# A minibinder for a Lentilactobacillus NAD(P)-binding domain-containing protein

The target is an NAD(P)-binding domain-containing protein from Lentilactobacillus.

Target sequence: MKKLLILDNHSSVVGALLPLLDENDDISYHVFSGDLQSSGDYLQQLKDVDWILAAVGVKDADLDFESLFDAIDEVAPHISHFIMLSYAGVDDELTAPIHYRDVADPTEFIKQQRYAIKIVDESEIPYSIVRMVTLTDGPRTEYNLYNEGVKMPAGQVAASNVADLVFDMLVNQKLINRSVGIVNA

Starting binder sequence: NKQKELLRKYKDNPEALNELIEEIIREFRREGKKKVELSEEDYEELRKKGRRFLEEFLAKKGEISEDDIEFILYLLGRRLGRIIEKIAERNQ

The two are predicted to dock like this:
Amino acid sequence: MKKLLILDNHSSVVGALLPLLDENDDISYHVFSGDLQSSGDYLQQLKDVDWILAAVGVKDADLDFESLFDAIDEVAPHISHFIMLSYAGVDDELTAPIHYRDVADPTEFIKQQRYAIKIVDESEIPYSIVRMVTLTDGPRTEYNLYNEGVKMPAGQVAASNVADLVFDMLVNQKLINRSVGIVNA
Amino acid sequence: NKQKELLRKYKDNPEALNELIEEIIREFRREGKKKVELSEEDYEELRKKGRRFLEEFLAKKGEISEDDIEFILYLLGRRLGRIIEKIAERNQ
Repeated sequence: MKKLLILDNHSSVVGALLPLLDENDDISYHVFSGDLQSSGDYLQQLKDVDWILAAVGVKDADLDFESLFDAIDEVAPHISHFIMLSYAGVDDELTAPIHYRDVADPTEFIKQQRYAIKIVDESEIPYSIVRMVTLTDGPRTEYNLYNEGVKMPAGQVAASNVADLVFDMLVNQKLINRSVGIVNA
Repeated sequence: NKQKELLRKYKDNPEALNELIEEIIREFRREGKKKVELSEEDYEELRKKGRRFLEEFLAKKGEISEDDIEFILYLLGRRLGRIIEKIAERNQ
């Protein structure tokens, strides 16, 4: 039995993922309760955690991760897989720009995402980055993955497609120490 | 190492910390956010928190690169900015 801590900030991906986790007996999950920017709020919830899914959204990812990793340093859980839901564009990999919803300052947004990624990379915890394009409530479909260093198109991706990828990554422990972009096929 | 010494000098310079605080306030004003007015007690609290942030980092890190300096100062500005924002909300 693996214990998953989910950092959720009204993520449609988390909404699509929870039903998949509810039908799986090998993963026990807990959705973080508290202020994502309060290091103290993580302390008890990090106890015995094996995996983290960070779906913190477009705002303040750098500050959220600073608080989280301060708590990780104190609790020292044995985390074997950290999955971050990030956004296409963080690696200058997009062939056309995307205007993400609720992002007033795209340059600052990308900088915040990059610093959050730097924080987890420097932690030396095994991690995966899922770089999402614009999320939709569309049907589950085929999707394409783009490795780090590969240009990728702008476009859309169904929240259920991202959830399917994350579920596969957890169940089969895939994409450890990888950064992949995801777009509907 | 040289980068660590520079960061210590920054930490121990109240004028440098005040300049960071003032720049954050100027940015809030340019964004059309609510008027931010800080008391001298607020400035002292922000300086104290800024010094503590840098002290804790200096205690934990071995060697510090030039890229680390930019990263550390960025995070400091973000943390102090969040505190200033909360002070402004509380005074409404």

All structures and binding outcomes here are computed predictions, not measurements.

## Positions on binder helices 3 and 4

Round 1 tests L54→A in helix 3, and scoring suggests essentially unchanged binding. Neither leucine nor alanine makes steady contact with the target, which may explain the tolerance. The starting sequence remains the working design.

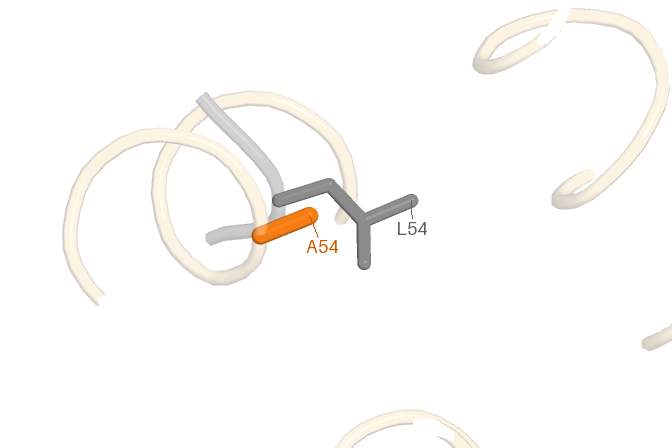
L54→A, with the old side chain gray and the new one orange; target residues, blue in close-ups, are too distant to appear here. Throughout, dashed lines are the polar contacts of just the one model drawn; the description keeps to bonds found in a majority of the models.

In round 2, R78→A in helix 4 renders the binder far less potent in prediction. The arginine forms salt bridges with target D60 and D62 and rests against target L63 and Q112. Alanine offers neither charge nor reach, a likely reason the variant cannot be placed reliably on the target.

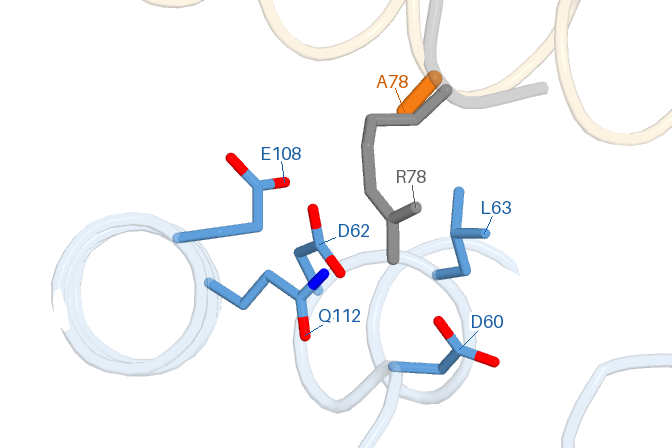
R78→A with target D60, D62, L63, E108 and Q112.

Round 3 pairs L75→D with R79→K in helix 4, and the predicted effect is unfavorable. Beforehand, binder L75 only grazes target D62, while R79 forms a salt bridge with target E66. The variant has no dependable modelled position. An aspartate near target D62 could be repelled, but this round cannot separate the two substitutions.

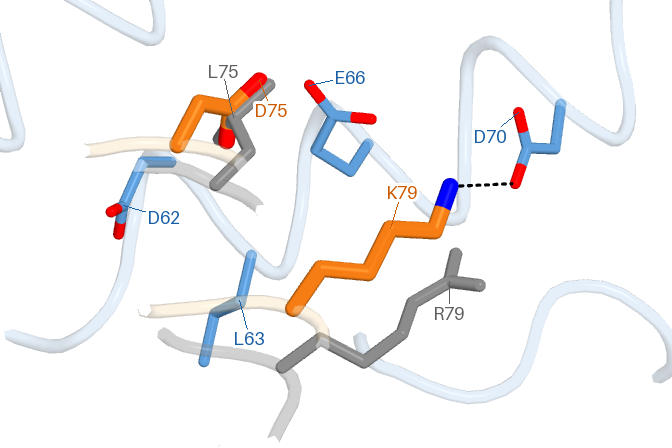
L75→D and R79→K with target D62, L63, E66 and D70.

## The binder's loop and helix 3

In round 4, the L38→I variant shows about the same predicted binding. This loop position has no lasting target contact with either side chain. A salt bridge appears elsewhere, between binder K61 and target E122, without evident benefit, and L38 stays.

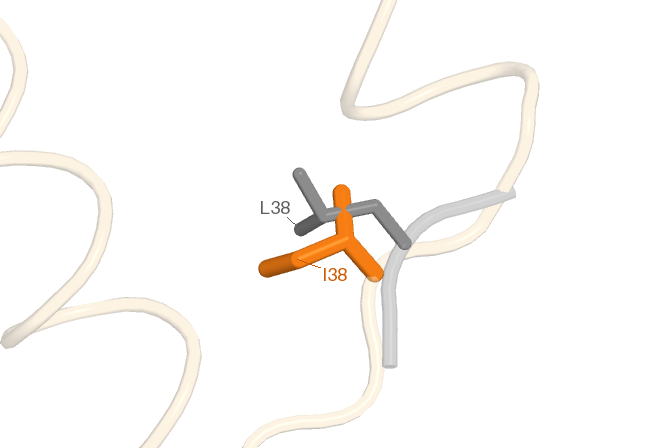
L38→I, with no target residue near enough to draw.

Round 5 evaluates K34→L in the loop with K49→V in helix 3, and together they help predicted binding. Neither position steadily touches the target before or after. Elsewhere, binder K61 pairs with target E122, binder L75 meets target I119, and binder Y74 settles against target D62 while losing its hydrogen bond to E108. The benefit may be indirect, and neither substitution can take sole credit. Both enter the working design.

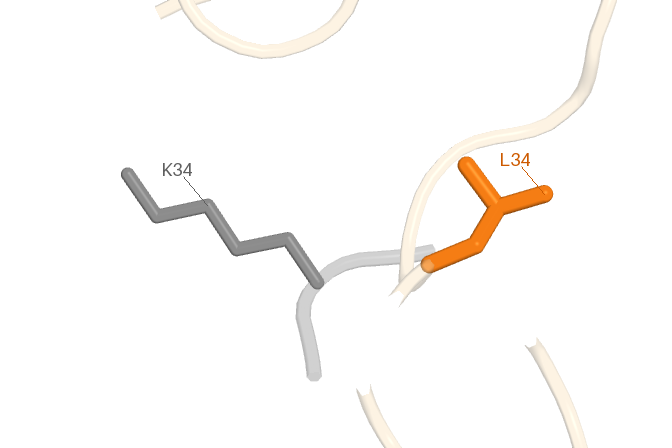
K34→L, with the old binder overlaid on the new pose and no target residue within drawing range.

With F53→N in round 6, predicted affinity stays near that of the working design. This helix 3 position trades packing against target E66 for a hydrogen bond to it. Binder V49 and R52 gain contacts with target E66, and R52 also with D70, while binder K60 loses salt bridges to target D70 and D73. These shifts may roughly cancel, and F53 stays.

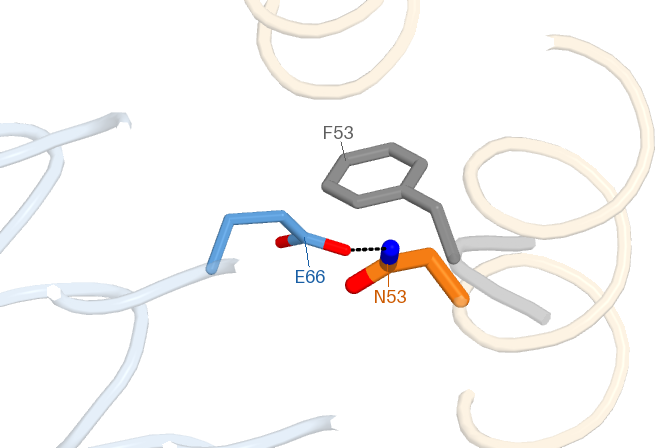
F53→N beside target E66, with the old binder overlaid on the new pose.

## Around target D60 and D62

Round 7 combines E70→F and R78→N in helix 4, and scoring suggests far poorer binding. In the working design, E70 only brushes target Y115, whereas R78 forms salt bridges with target D60, D62 and E108. No trustworthy complex emerges for the variant. Losing the arginine is the likelier cause, given round 2.

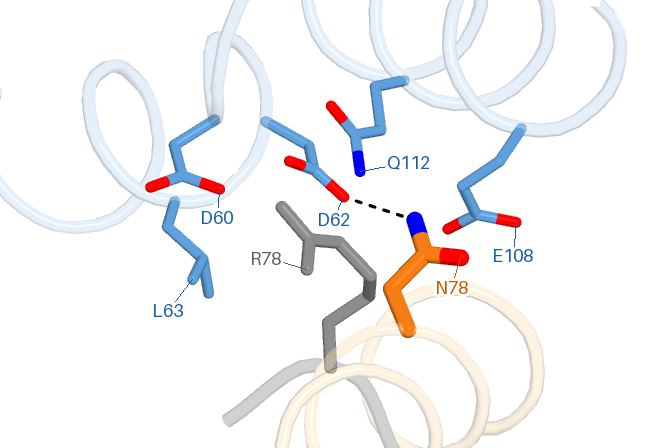
R78→N with target D60, D62, L63, E108 and Q112.

In round 8, R78→N alone renders the binder far less potent in the model, again with uncertain placement. This substitution therefore needs no help from E70→F to do harm. Asparagine can form hydrogen bonds, but it is short and neutral, apparently a poor match for clustered carboxylates.

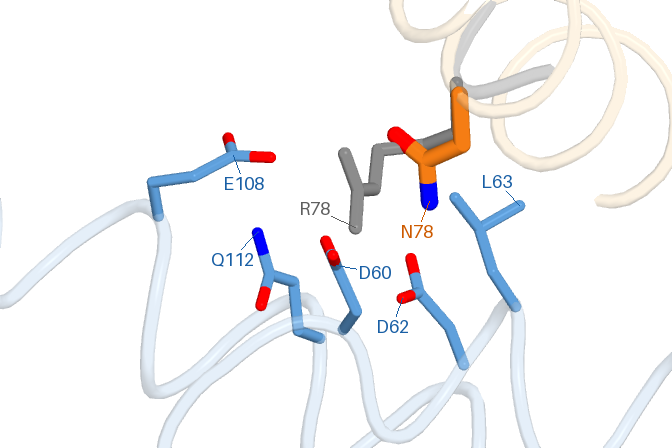
R78→N, with the variant overlaid on the earlier design's pose near target D60, D62, L63, E108 and Q112.

For round 9, K61→R in helix 3 with R78→S, the computed effect is strongly unfavorable. Binder K61 pairs with target E122 beforehand, and the variant's contacts cannot be read with confidence. Position 61 keeps its charge while position 78 loses it, so suspicion again falls on removing R78. The working design is still that of round 5.

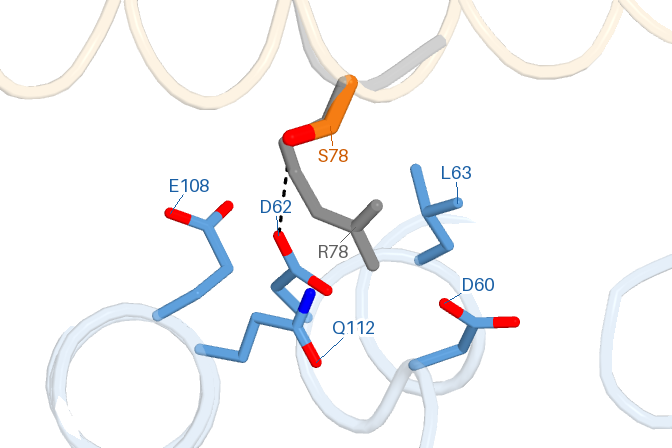
R78→S with target D60, D62, L63, E108 and Q112.

## Helix 4 beside target E66 and Y115

In round 10, the R79→K variant shows greatly improved predicted binding and becomes the working design. Arginine makes a salt bridge to target E66 and a hydrogen bond to target S67. Lysine keeps the bridge, gives up the hydrogen bond and packs against E66, so its slimmer tip may fit better. This points to L75→D as the liability in round 3, although the surrounding sequence now differs.

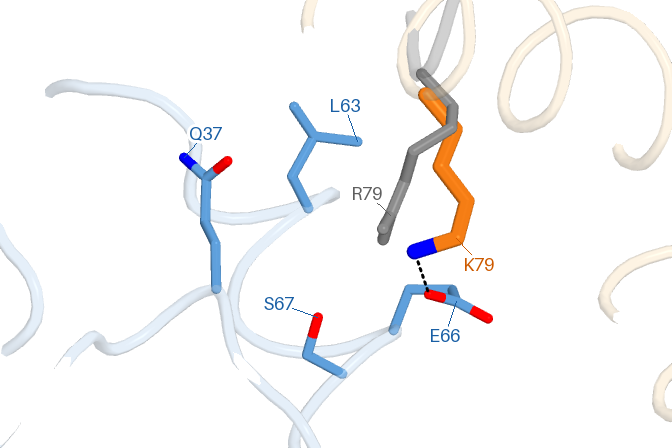
R79→K with target Q37, L63, E66 and S67.

Round 11 evaluates Y74→R, which badly hurts predicted binding. The tyrosine donates a hydrogen bond to target D62 and lies against D62, K111 and Y115. Arginine keeps only the Y115 contact and adds a salt bridge to target E108, while binder L75 gains packing on target D62 and E66. These gains apparently cannot replace the aromatic ring and its hydroxyl.

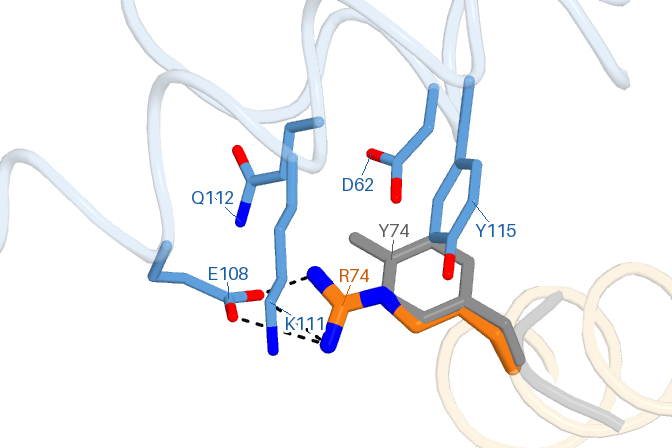
Y74→R with target D62, E108, K111, Q112 and Y115.

With K79→N in round 12, predicted affinity falls below that of the working design. A hydrogen bond to target E66 replaces both the salt bridge and the packing. Since lysine outranks both arginine and asparagine, the position seems to reward charge and shape together.

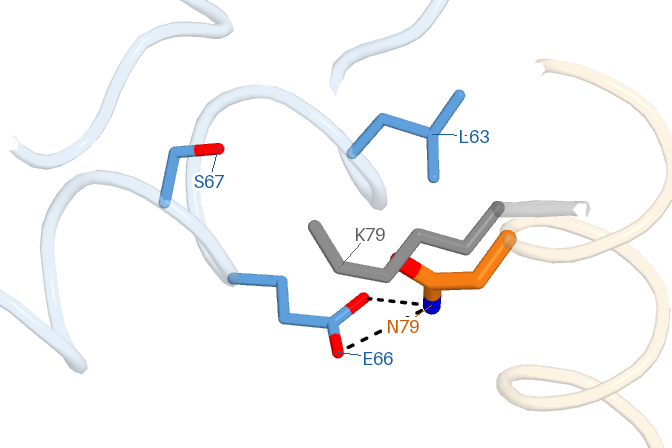
K79→N with target L63, E66 and S67.

## Helix 3 near target D70 and D73

Round 13 tests K60→Y, and scoring suggests much poorer binding. The lysine forms a salt bridge with target D73, whereas tyrosine finds no steady partner. Binder Y74 also loses its hydrogen bond and packing with target D62, though L75 gains contact there. Removing a positive charge beside an acidic surface plausibly contributes to the drop.

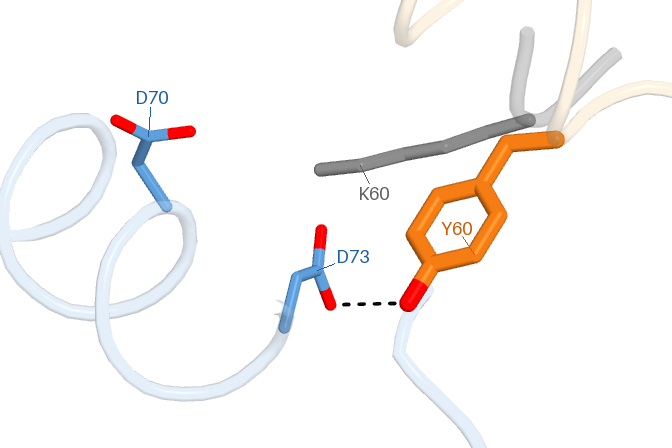
K60→Y with target D70 and D73.

In round 14, E56→M renders the binder far more potent in prediction and joins the working design. The glutamate sits near the like charge of target D70, whereas methionine packs against target E122. Relief of repulsion and new packing may both help.

Other contacts shift too. Binder V49 meets target E66, and binder R52 engages both its side chain and its backbone. The binder loses the salt bridges from K60 to target D73 and from K61 to target E122, along with the hydrogen bond from Y74 to target D62, so none of these appears indispensable.

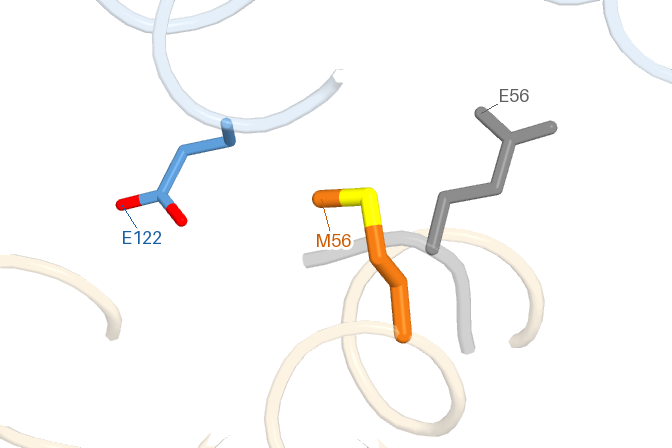
E56→M beside target E122, with the old binder overlaid on the new pose.

## Around target Y115 and K118

Round 15 pairs F71→K with L75→Y in helix 4, and the predicted effect is strongly unfavorable. Beforehand, binder F71 lies against target Y115, K118 and I119, and binder L75 against target E66. The variant cannot be positioned convincingly. Lysine may suit the ring's partly hydrophobic, partly positive surroundings poorly, and tyrosine may crowd position 75, but neither is tested alone.

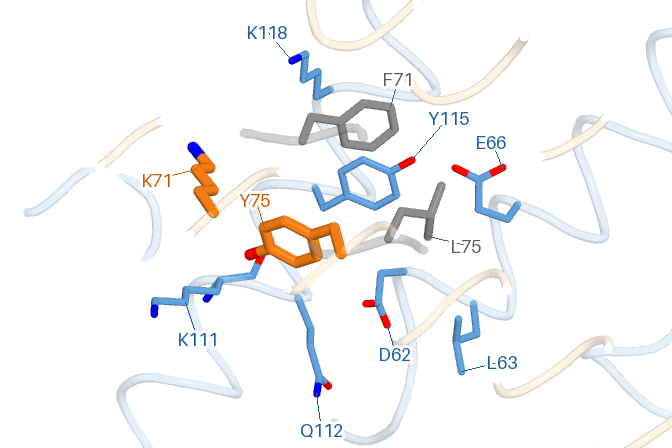
F71→K and L75→Y with target residues including D62, E66, Y115 and K118.

In round 16, the K61→I variant shows essentially unchanged predicted binding. This helix 3 lysine now sits near the like charge of target K118, while isoleucine makes no persistent contact. Removing the possible repulsion brings no clear gain, so K61 stays.

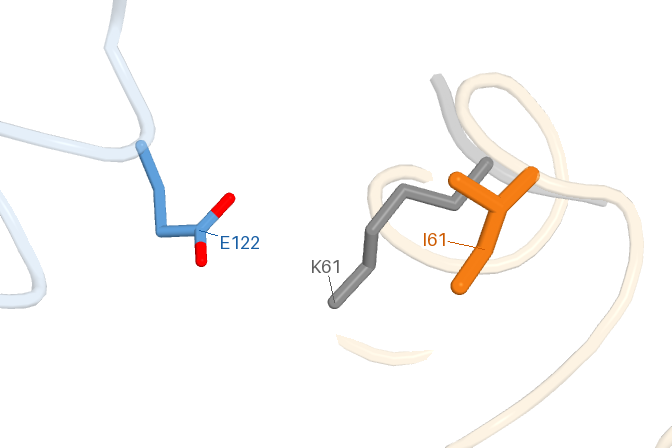
K61→I beside target E122.

## The interface as a whole

The best design is that of round 14, carrying K34→L, K49→V, E56→M and R79→K. Its predicted binding is far better than the start's, and its interface is modelled with confidence.

Final binder sequence: NKQKELLRKYKDNPEALNELIEEIIREFRREGKLKVELSEEDYEELRKVGRRFLEMFLAKKGEISEDDIEFILYLLGRKLGRIIEKIAERNQ

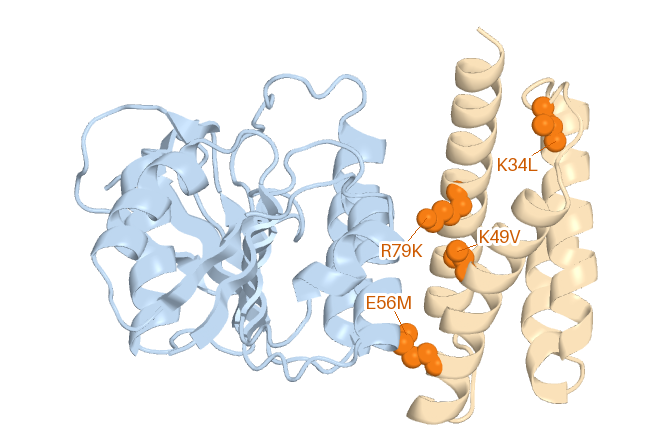
The final complex, with the target pale blue, the binder pale orange and side chains that differ from the start as orange spheres.

On binder helix 4, the predictions favor long, positive side chains facing the target's acids: arginine at 78 for D60 and D62, and lysine at 79 for E66. They also favor aromatic packing around target Y115, supplied by binder Y74 and F71, though the evidence for F71 comes from a paired substitution.

On helix 3, they favor uncharged methionine at 56 against target E122, and lysine at 60, which ends up bridging target E122 and E124. Binder K48 and R52 add salt bridges around target D70, but their importance is untested.

The predictions argue against short, neutral residues at binder positions 78 and 79, arginine at 74, tyrosine at 60, and acidic residues beside the target's carboxylates, as at 56 and probably 75. They favor positive charge where the side chain also fits, and aromatic rings where these already pack against the target.